# Fitting a nanobody to a helical surface on a carboxymuconolactone decarboxylase family protein

The target is a carboxymuconolactone decarboxylase family protein from Domibacillus; residues in both chains are numbered sequentially as shown.

Target sequence: MAPDFRRWIIEAYGEIYGRPHLDKKEQALIVILSLVTQGAHTQLATHIKRGMNAGLTKEQVAECIIQCLPYNSFPRVQQALTILKEIIEE

Starting nanobody, the first template: QVQLQESGGGLVQPGGSLRLSCAASGSISGMLYVGWYRQPPGKQREWVATIIRSGDTYYADSVKGRFAISRDNAKNTVYLQMNDLKPEDTAVYYCNAFSLTSESWGQGTQVTVSS

Folding the sequences together gives this model.
């Protein structure tokens, strides 16, 4: 990847997460939703922890995962809830 | 930890109906979900149906329109009504209940669909 293109990508991500209207908890819920839909289990665990550090409760994370059900199969949602439960048990 | 016991399995002809029950030793109203899985002969266990705390229900494509899950919180029991049964529905059916602090499985009940 060319250095200028990599720098542009980094700056675009920083610009996106600095946008107003959504707070850090709301942004964390969007990330969690996206990762559930992708089945990205390792990234999901990381961002659940970051979201909880930003103030999300375990109940809010569970609800976010459950509300993926209209657009995801139940097994995908079950795997995500299992990951949340494992984090809580740490 | 809640203990789960399935019942209502048996031998039935194709096109027939059965109703499975999953009796819990304690409250299931606080569970995030309660559901049914099945293990066909020689195959891996597969998801069948789920009822979540709100009462919303979800089904595997293979059983949609034929199976109905329901819950009676006062009796701590979940039901699976199985209609228009097919030989492919032959399996051991397991009840499962999940919360953030616990997960329980029943011992299973055999359903056999054969002419």
């Amino acid at each position: 990847m060319a250095p200028d293109f990599r720098r542009w990508i980094i700056e675009a991500y920083g610009e996106i997460y600095g946008r107003p209207h959504l707070d850090k908890k709301e942004q964390a819920l969007i990330v969690i939703l996206s990762l559930v839909t992708q089945g990205a289990h390792t990234q999901l665990a990381t961002h659940i922890k970051r979201g909880m550090n930003a103030g999300l409760t375990k109940e809010q994370v569970a609800e976010c995962i459950i509300q993926c059900l209209p657009y995801n199969s139940f097994p995908r949602v079950q795997q995500a809830l299992t990951i949340l439960k494992e984090i809580i048990e740490e | 930890q809640v203990q789960l016991q399935e019942s209502g399995g048996g031998l039935v002809q194709p096109g027939g109906s059965l109703r499975l029950s999953c009796a819990a030793s304690g409250s299931i109203s606080g569970m995030l979900y309660v559901g049914w899985y099945r293990q066909p002969p020689g195959k891996q266990r597969e998801w069948v149906a789920t009822i979540i705390r709100s009462g919303d229900t979800y089904y595997a494509d293979s059983v949609k329109g034929r199976f109905a899950i329901s819950r009676d919180n006062a009796k701590n029991t979940v039901y699976l009504q199985m209609n228009d049964l097919k030989p492919e529905d032959t399996a051991v059916y397991y009840c499962n209940a999940f919360s953030l602090t616990s997960e329980s499985w029943g011992q299973g009940t055999q359903v056999t669909v054969s002419s």

The structures and binding outcomes below are all computed estimates, and none has been measured.

## Tyr58Trp + Ser102Gly

Imagine a mutant that differs from the template only by Tyr58Trp + Ser102Gly. How would its affinity for the target compare?

Lower predicted affinity than the template, by a plain margin, so the template stays as it is. Tyr58, in CDR2, lies against the target's Leu69. Trp58 keeps that contact and adds the target's Pro70. In CDR3, Ser102 only grazes the target's Lys85, and Gly102 does the same. On paper the mutant has gained a contact, so the contacts do not explain the loss. With two substitutions made together, neither can be singled out.

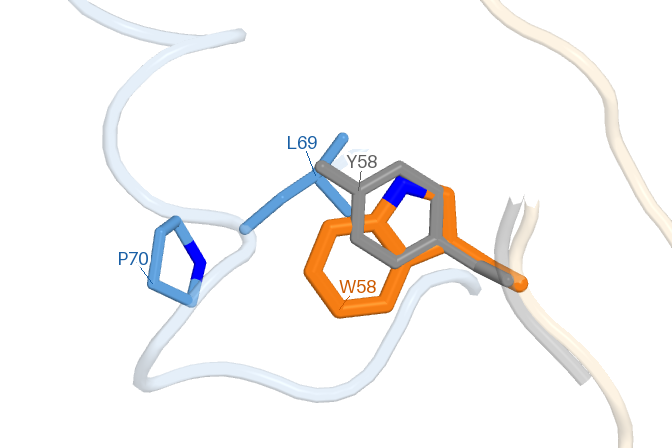
Close-up of Tyr58Trp, with the old side chain gray, the new one orange, and the target's Leu69 and Pro70 blue. Each close-up shows one of several predicted models, with close polar atoms joined by dashes; the discussion ignores those that don't recur across predictions.

## Thr50Tyr

Consider Thr50Tyr. Does it raise, lower, or preserve binding to the target?

It is predicted to lower it, and by a lot; the template is unchanged. Thr50 is a small CDR2 residue that touches the target's Phe74. With Tyr50 the model no longer settles on a trustworthy placement of the binder, so no new contacts can be read. One possible reason is size: tyrosine is much bulkier than threonine, and this template may not accommodate it.

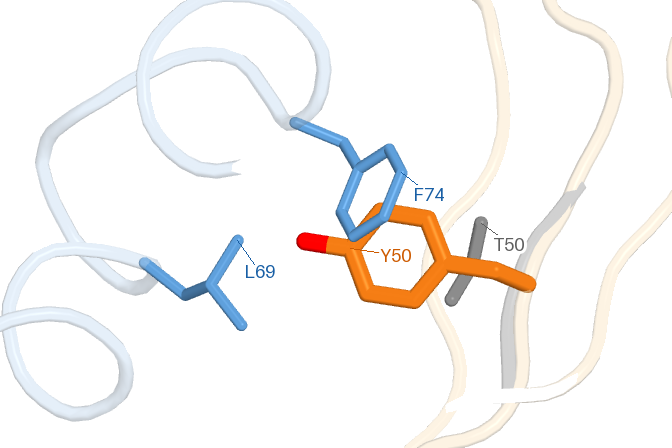
Close-up of Thr50Tyr laid onto the earlier design's pose, with the target's Leu69 and Phe74.

## Thr50Ile + Phe98Asp

How does Thr50Ile + Phe98Asp change affinity for the target?

It probably lowers it, with a large predicted drop, and the template carries on. Thr50 touches the target's Phe74, while Phe98, in CDR3, lies across the target's Leu81, Thr82 and the side chain of Lys85. The mutant has no dependable predicted pose, so its contacts are unknown. Asp98 would swap a broad greasy ring for a small charged group, a likely poor match for Leu81 even with Lys85 nearby. Still, the pair was changed together, and the share due to Thr50Ile stays open.

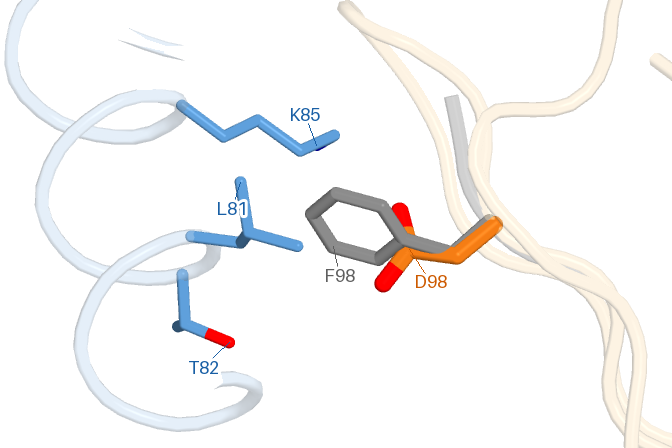
Close-up of Phe98Asp laid onto the earlier design's pose, with the target's Leu81, Thr82 and Lys85.

## Tyr58Arg

Would Tyr58Arg likely compromise the hold of the binder on the target?

Yes, the predicted hold is plainly weaker, and the template keeps Tyr58. The new contacts look generous. Arg58 still lies against the target's Leu69, and its side chain hydrogen-bonds to the backbone of the target's Leu69 and Asn72. Elsewhere, the binder's Tyr33 gains a hydrogen bond to the target's Gln78. The likely lesson is that added polar contacts need not repay the loss of an aromatic ring beside a greasy residue such as Leu69.

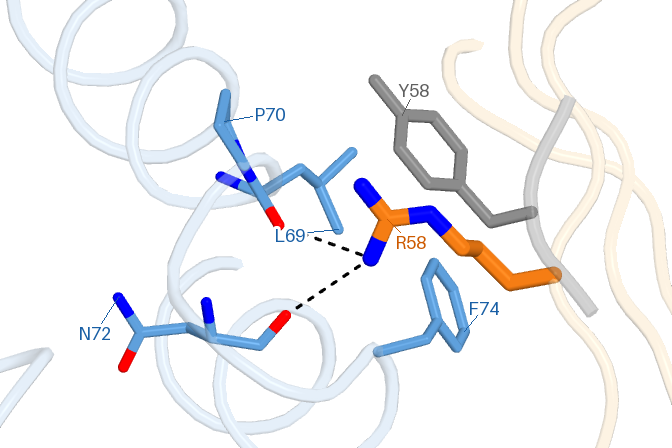
Close-up of Tyr58Arg, with the target's Leu69, Pro70, Asn72 and Phe74.

## Ile52Val

Picture the template with a single substitution, Ile52Val. How would its affinity for the target compare?

Far lower than the template's, according to the prediction, so Ile52 remains. This CDR2 residue sits against the target's Leu69. Valine is also greasy and branched, just one carbon smaller, yet the mutant's predicted placement is too uncertain to interpret. The missing carbon may leave Leu69 less well covered, but so large a drop from so small a change is more than the known contacts can account for.

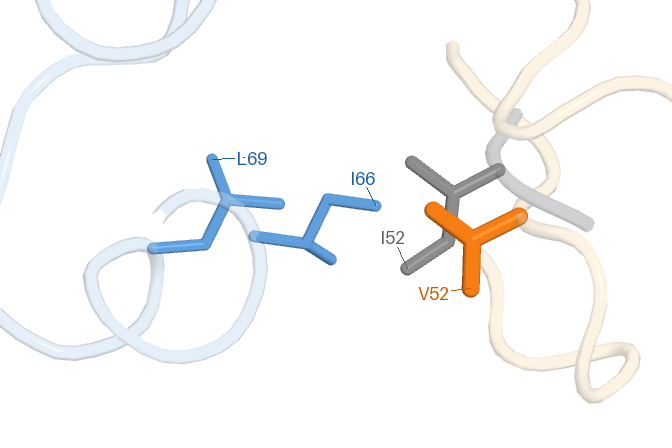
Close-up of Ile52Val, with the target's Ile66 and Leu69.

## Thr101Ser + Glu103Asn

Consider Thr101Ser + Glu103Asn. Does the pair raise, lower, or preserve binding to the target?

It is predicted to raise it, by a plain margin, and this mutant becomes the new template. Both residues are in CDR3, at the edge of the contact. Thr101 brushes the target's Lys85, and so does Ser101. Glu103 lightly touches the target's Gln78 and Lys85; Asn103 keeps only the Lys85 touch. Giving up a negative charge near a lysine would not obviously help, so the contacts do not explain the gain. Nor can it be assigned to one of the two substitutions.

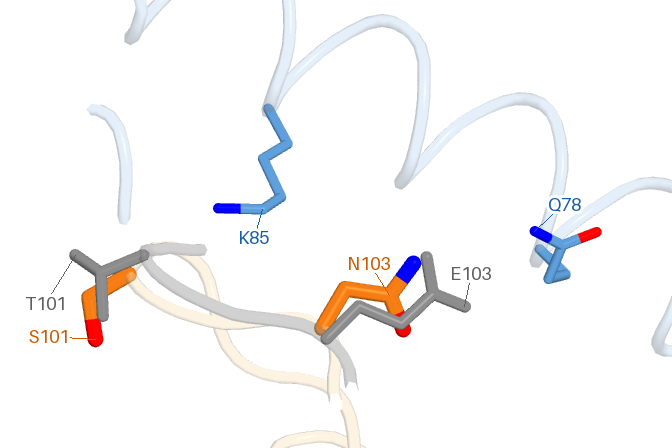
Close-up of Thr101Ser and Glu103Asn, with the target's Gln78 and Lys85.

## Ile52Tyr + Tyr58Leu

From here the template carries Ser101 and Asn103. How does Ile52Tyr + Tyr58Leu change its affinity for the target?

It probably lowers it, and the predicted loss is large; the template holds. Ile52 and Tyr58 are CDR2 neighbors at the interface, both resting on the target's Leu69. The mutant moves the aromatic residue to position 52 and puts a greasy, non-aromatic one at 58. No reliable pose results. A plausible reading is that the two positions are not interchangeable, each suiting the size and shape it already has, though the pair cannot show which change hurts more.

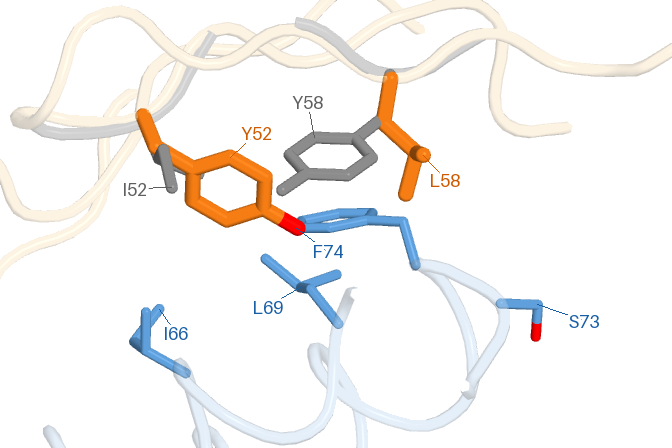
Close-up of Ile52Tyr and Tyr58Leu laid onto the earlier design's pose, with the target's Ile66, Leu69, Ser73 and Phe74.

## Leu100Met

Would Leu100Met likely compromise the hold of the binder on the target?

Yes, the model expects a plainly weaker hold, and Leu100 stays in the template. This CDR3 leucine nestles among the target's Lys58, Ala62, Leu84 and Ile88, while its backbone hydrogen-bonds to the target's Lys85. Met100 keeps the backbone bond and the contacts with Leu84 and Ile88, and adds packing against Lys85, but loses Lys58 and Ala62. Methionine is greasy too, but longer and more flexible, which may make it a looser fit here.

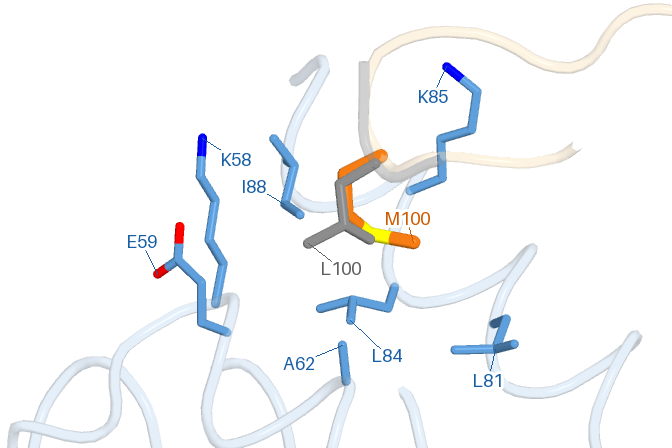
Close-up of Leu100Met, with the target's Lys58, Glu59, Ala62, Leu81, Leu84, Lys85 and Ile88.

## Phe98Ile

Suppose the only change to the template is Phe98Ile. How would the mutant's affinity for the target compare?

Much lower, by prediction, so the template keeps Phe98. The phenylalanine spans the target's Leu81, Thr82 and Lys85. With Ile98 the model gives no placement worth reading, and the replacement contacts remain unknown. Isoleucine is still greasy, so greasiness alone does not seem to be enough; the breadth of the flat ring probably matters as well.

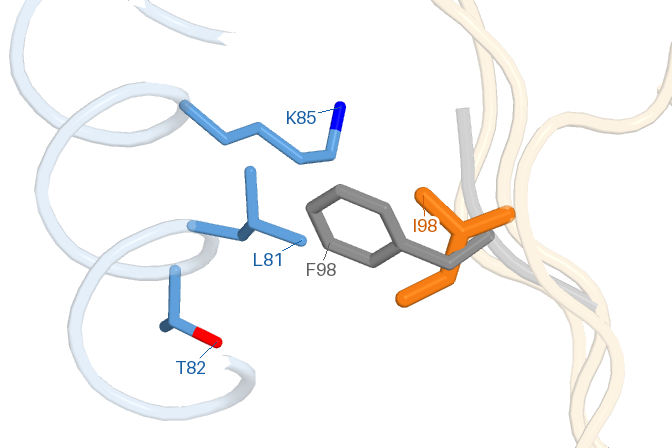
Close-up of Phe98Ile laid onto the earlier design's pose, with the target's Leu81, Thr82 and Lys85.

## Leu100Thr

Consider Leu100Thr. Does it raise, lower, or preserve binding to the target?

It lowers it plainly in the prediction, and the template does not change. Thr100 keeps only the contact with the target's Ile88. Lys58, Ala62 and Leu84 are lost, along with the backbone hydrogen bond to Lys85. The binder's Leu32, in CDR1, picks up Ala62, which does not appear to compensate. Threonine is smaller and more polar than leucine, so it probably fills this greasy spot poorly.

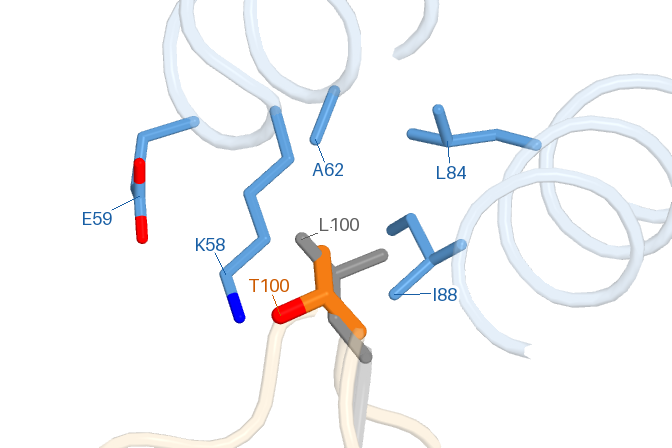
Close-up of Leu100Thr, with the target's Lys58, Glu59, Ala62, Leu84 and Ile88.

## Phe98Val

How does Phe98Val change affinity for the target?

It probably lowers it, by a large predicted margin, leaving the template in place. Here the contacts can be read. Val98 still meets the target's Lys85 but no longer reaches Leu81 or Thr82. Nearby, the backbone of the binder's Ser99 gains a hydrogen bond to Lys85, and Leu100 gains contact with the target's Glu59. Those additions do not seem to make up for the missing ring, which valine is likely too small to replace.

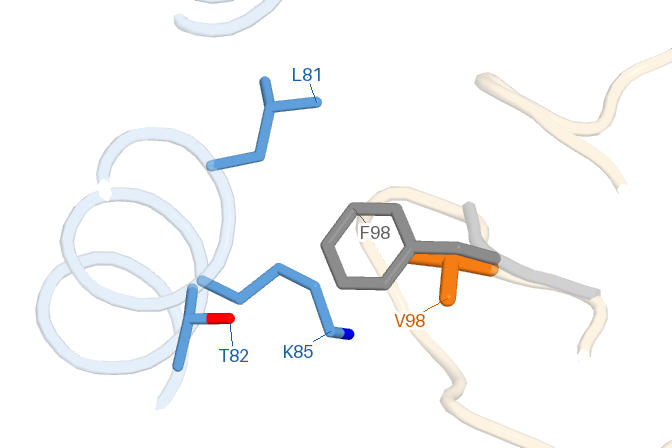
Close-up of Phe98Val, with the target's Leu81, Thr82 and Lys85.

## Leu100Ile

Would Leu100Ile likely compromise the hold of the binder on the target?

Yes, a plainly weaker hold is predicted, and the template retains leucine. Ile100 has the same number of carbons, only branched differently. It keeps the target's Lys58, Ala62 and Ile88 and adds Glu59, but loses Leu84 and the backbone hydrogen bond to Lys85. Since size and greasiness are matched, the shape of the side chain is the likeliest cause.

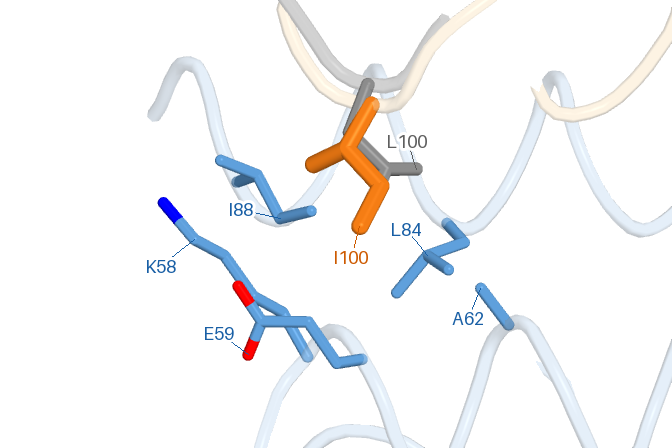
Close-up of Leu100Ile, with the target's Lys58, Glu59, Ala62, Leu84 and Ile88.

## Tyr33Gly

Take the template and make one substitution, Tyr33Gly. How would its affinity for the target compare?

Far lower, the model predicts, so Tyr33 stays. This CDR1 tyrosine rests against three target residues: Phe74, Gln78 and Leu81. Glycine has no side chain to offer any of them, and the mutant's pose cannot be trusted. Losing a large aromatic contact surface is the simplest explanation.

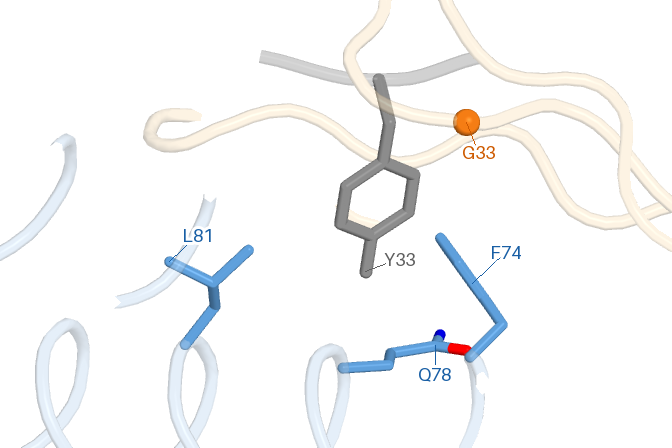
Close-up of Tyr33Gly, with the target's Phe74, Gln78 and Leu81.

## Ser99Tyr + Leu100Phe

Consider Ser99Tyr + Leu100Phe. Does the pair raise, lower, or preserve binding to the target?

The prediction is that it lowers it, plainly, and the template stands. Tyr99 only skims the target's Lys85, as Ser99 did. Phe100 keeps every side-chain neighbor of Leu100 and adds the target's Glu59, while the binder's Leu32 touches Ala62 and Ile66. What disappears is the backbone hydrogen bond from position 100 to Lys85. That loss may contribute, but the two substitutions cannot be separated.

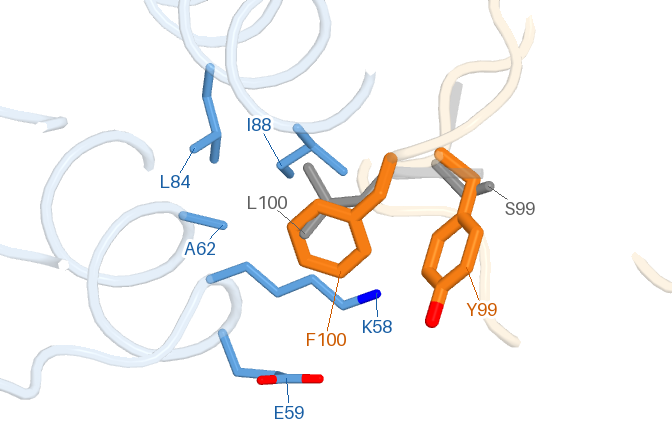
Close-up of Ser99Tyr and Leu100Phe, with the target's Lys58, Glu59, Ala62, Leu84 and Ile88.

## Phe98Tyr + Leu100Phe

How does Phe98Tyr + Leu100Phe change affinity for the target?

It probably lowers it, with a large predicted loss, and the template is kept. Tyr98 still lies against the target's Leu81 and Lys85, and its side chain hydrogen-bonds to the backbone of Leu81, but Thr82 is lost. Phe100 keeps the backbone bond to Lys85 and gains Glu59, but gives up Leu84. The binder's Leu32 meets Ile66, and its Asn96 hydrogen-bonds to Gln78. With so much gained, the contacts do not account for the size of the drop, and neither substitution can be blamed alone.

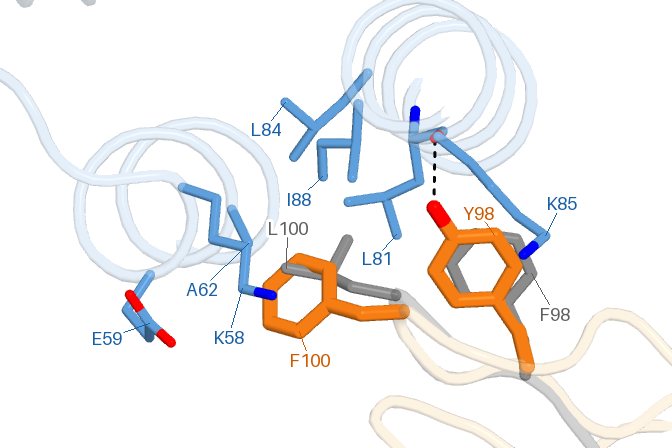
Close-up of Phe98Tyr and Leu100Phe, with the target's Lys58, Glu59, Ala62, Leu81, Leu84, Lys85 and Ile88.

## Thr50Tyr, with Ser101 and Asn103 in place

Would Thr50Tyr, now made on the current template, likely compromise the hold of the binder on the target?

Unlikely; the hold is predicted to tighten plainly, and the mutant becomes the template. Tyr50 keeps the target's Phe74 and adds both packing and a hydrogen bond with Gln78. Around it, the binder's Leu32 reaches Leu81, Tyr37 reaches Gln78 and Ile52 reaches Phe74. An aromatic ring with a polar hydroxyl plausibly suits a site that pairs Phe74 with Gln78. Why the same substitution fared so badly on the starting design is not clear from the contacts.

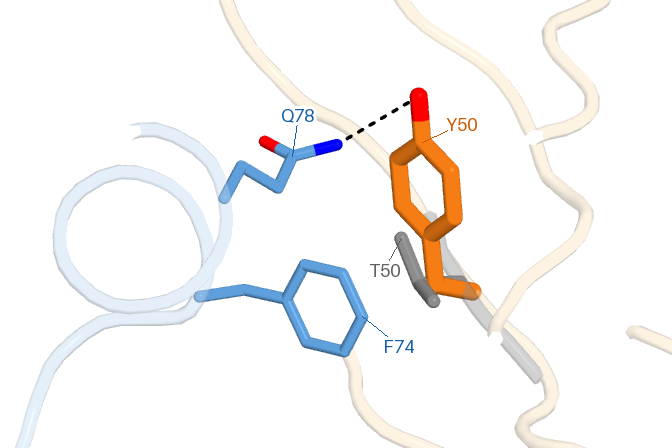
Close-up of Thr50Tyr, with the target's Phe74 and Gln78.

## The design after the last mutant

The best design overall combines Thr50Tyr, Thr101Ser and Glu103Asn. Its predicted binding is far better than the starting nanobody's, and its modelled interface is confident.

Final sequence: QVQLQESGGGLVQPGGSLRLSCAASGSISGMLYVGWYRQPPGKQREWVAYIIRSGDTYYADSVKGRFAISRDNAKNTVYLQMNDLKPEDTAVYYCNAFSLSSNSWGQGTQVTVSS

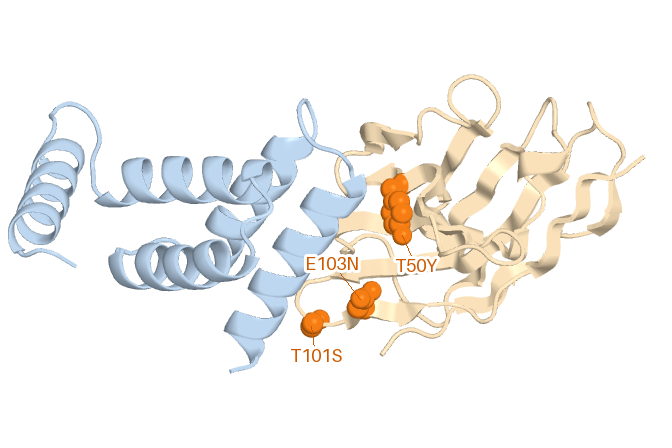
The whole final complex, target pale blue and binder pale orange, with the side chains that differ from the start as orange spheres.

## What this target wants from a binder

The predictions favor a binder that covers a mostly greasy helical surface with well-fitted side chains, and adds polar groups where Gln78 can meet them.

Around the target's Phe74, Gln78 and Leu81, they favor tyrosine at binder positions 33 and 50. Glycine at 33 looks very costly. Tyrosine at 50 helps only in the template with Ser101 and Asn103, so it is best judged in that setting.

Against the target's Leu69, they favor isoleucine at 52 and tyrosine at 58. Even valine at 52 looks poor, as does arginine at 58; tryptophan at 58 was tried only alongside another change.

Over the target's Leu81, Thr82 and Lys85, phenylalanine at 98 is favored. Isoleucine and valine both look much worse, and the doubts about aspartate and tyrosine come from paired changes. Near Lys58, Leu84 and Ile88, leucine at 100 is favored over methionine, isoleucine and threonine, while phenylalanine there is unproven, having been tried only in pairs.

Leu32 and Trp47 also touch the target, but were never varied. At the rim, Ser101 and Asn103 are favored as a pair, for reasons the contacts do not reveal. Above all, the predictions warn against shrinking the central aromatics, and against counting new contacts as proof of a better fit.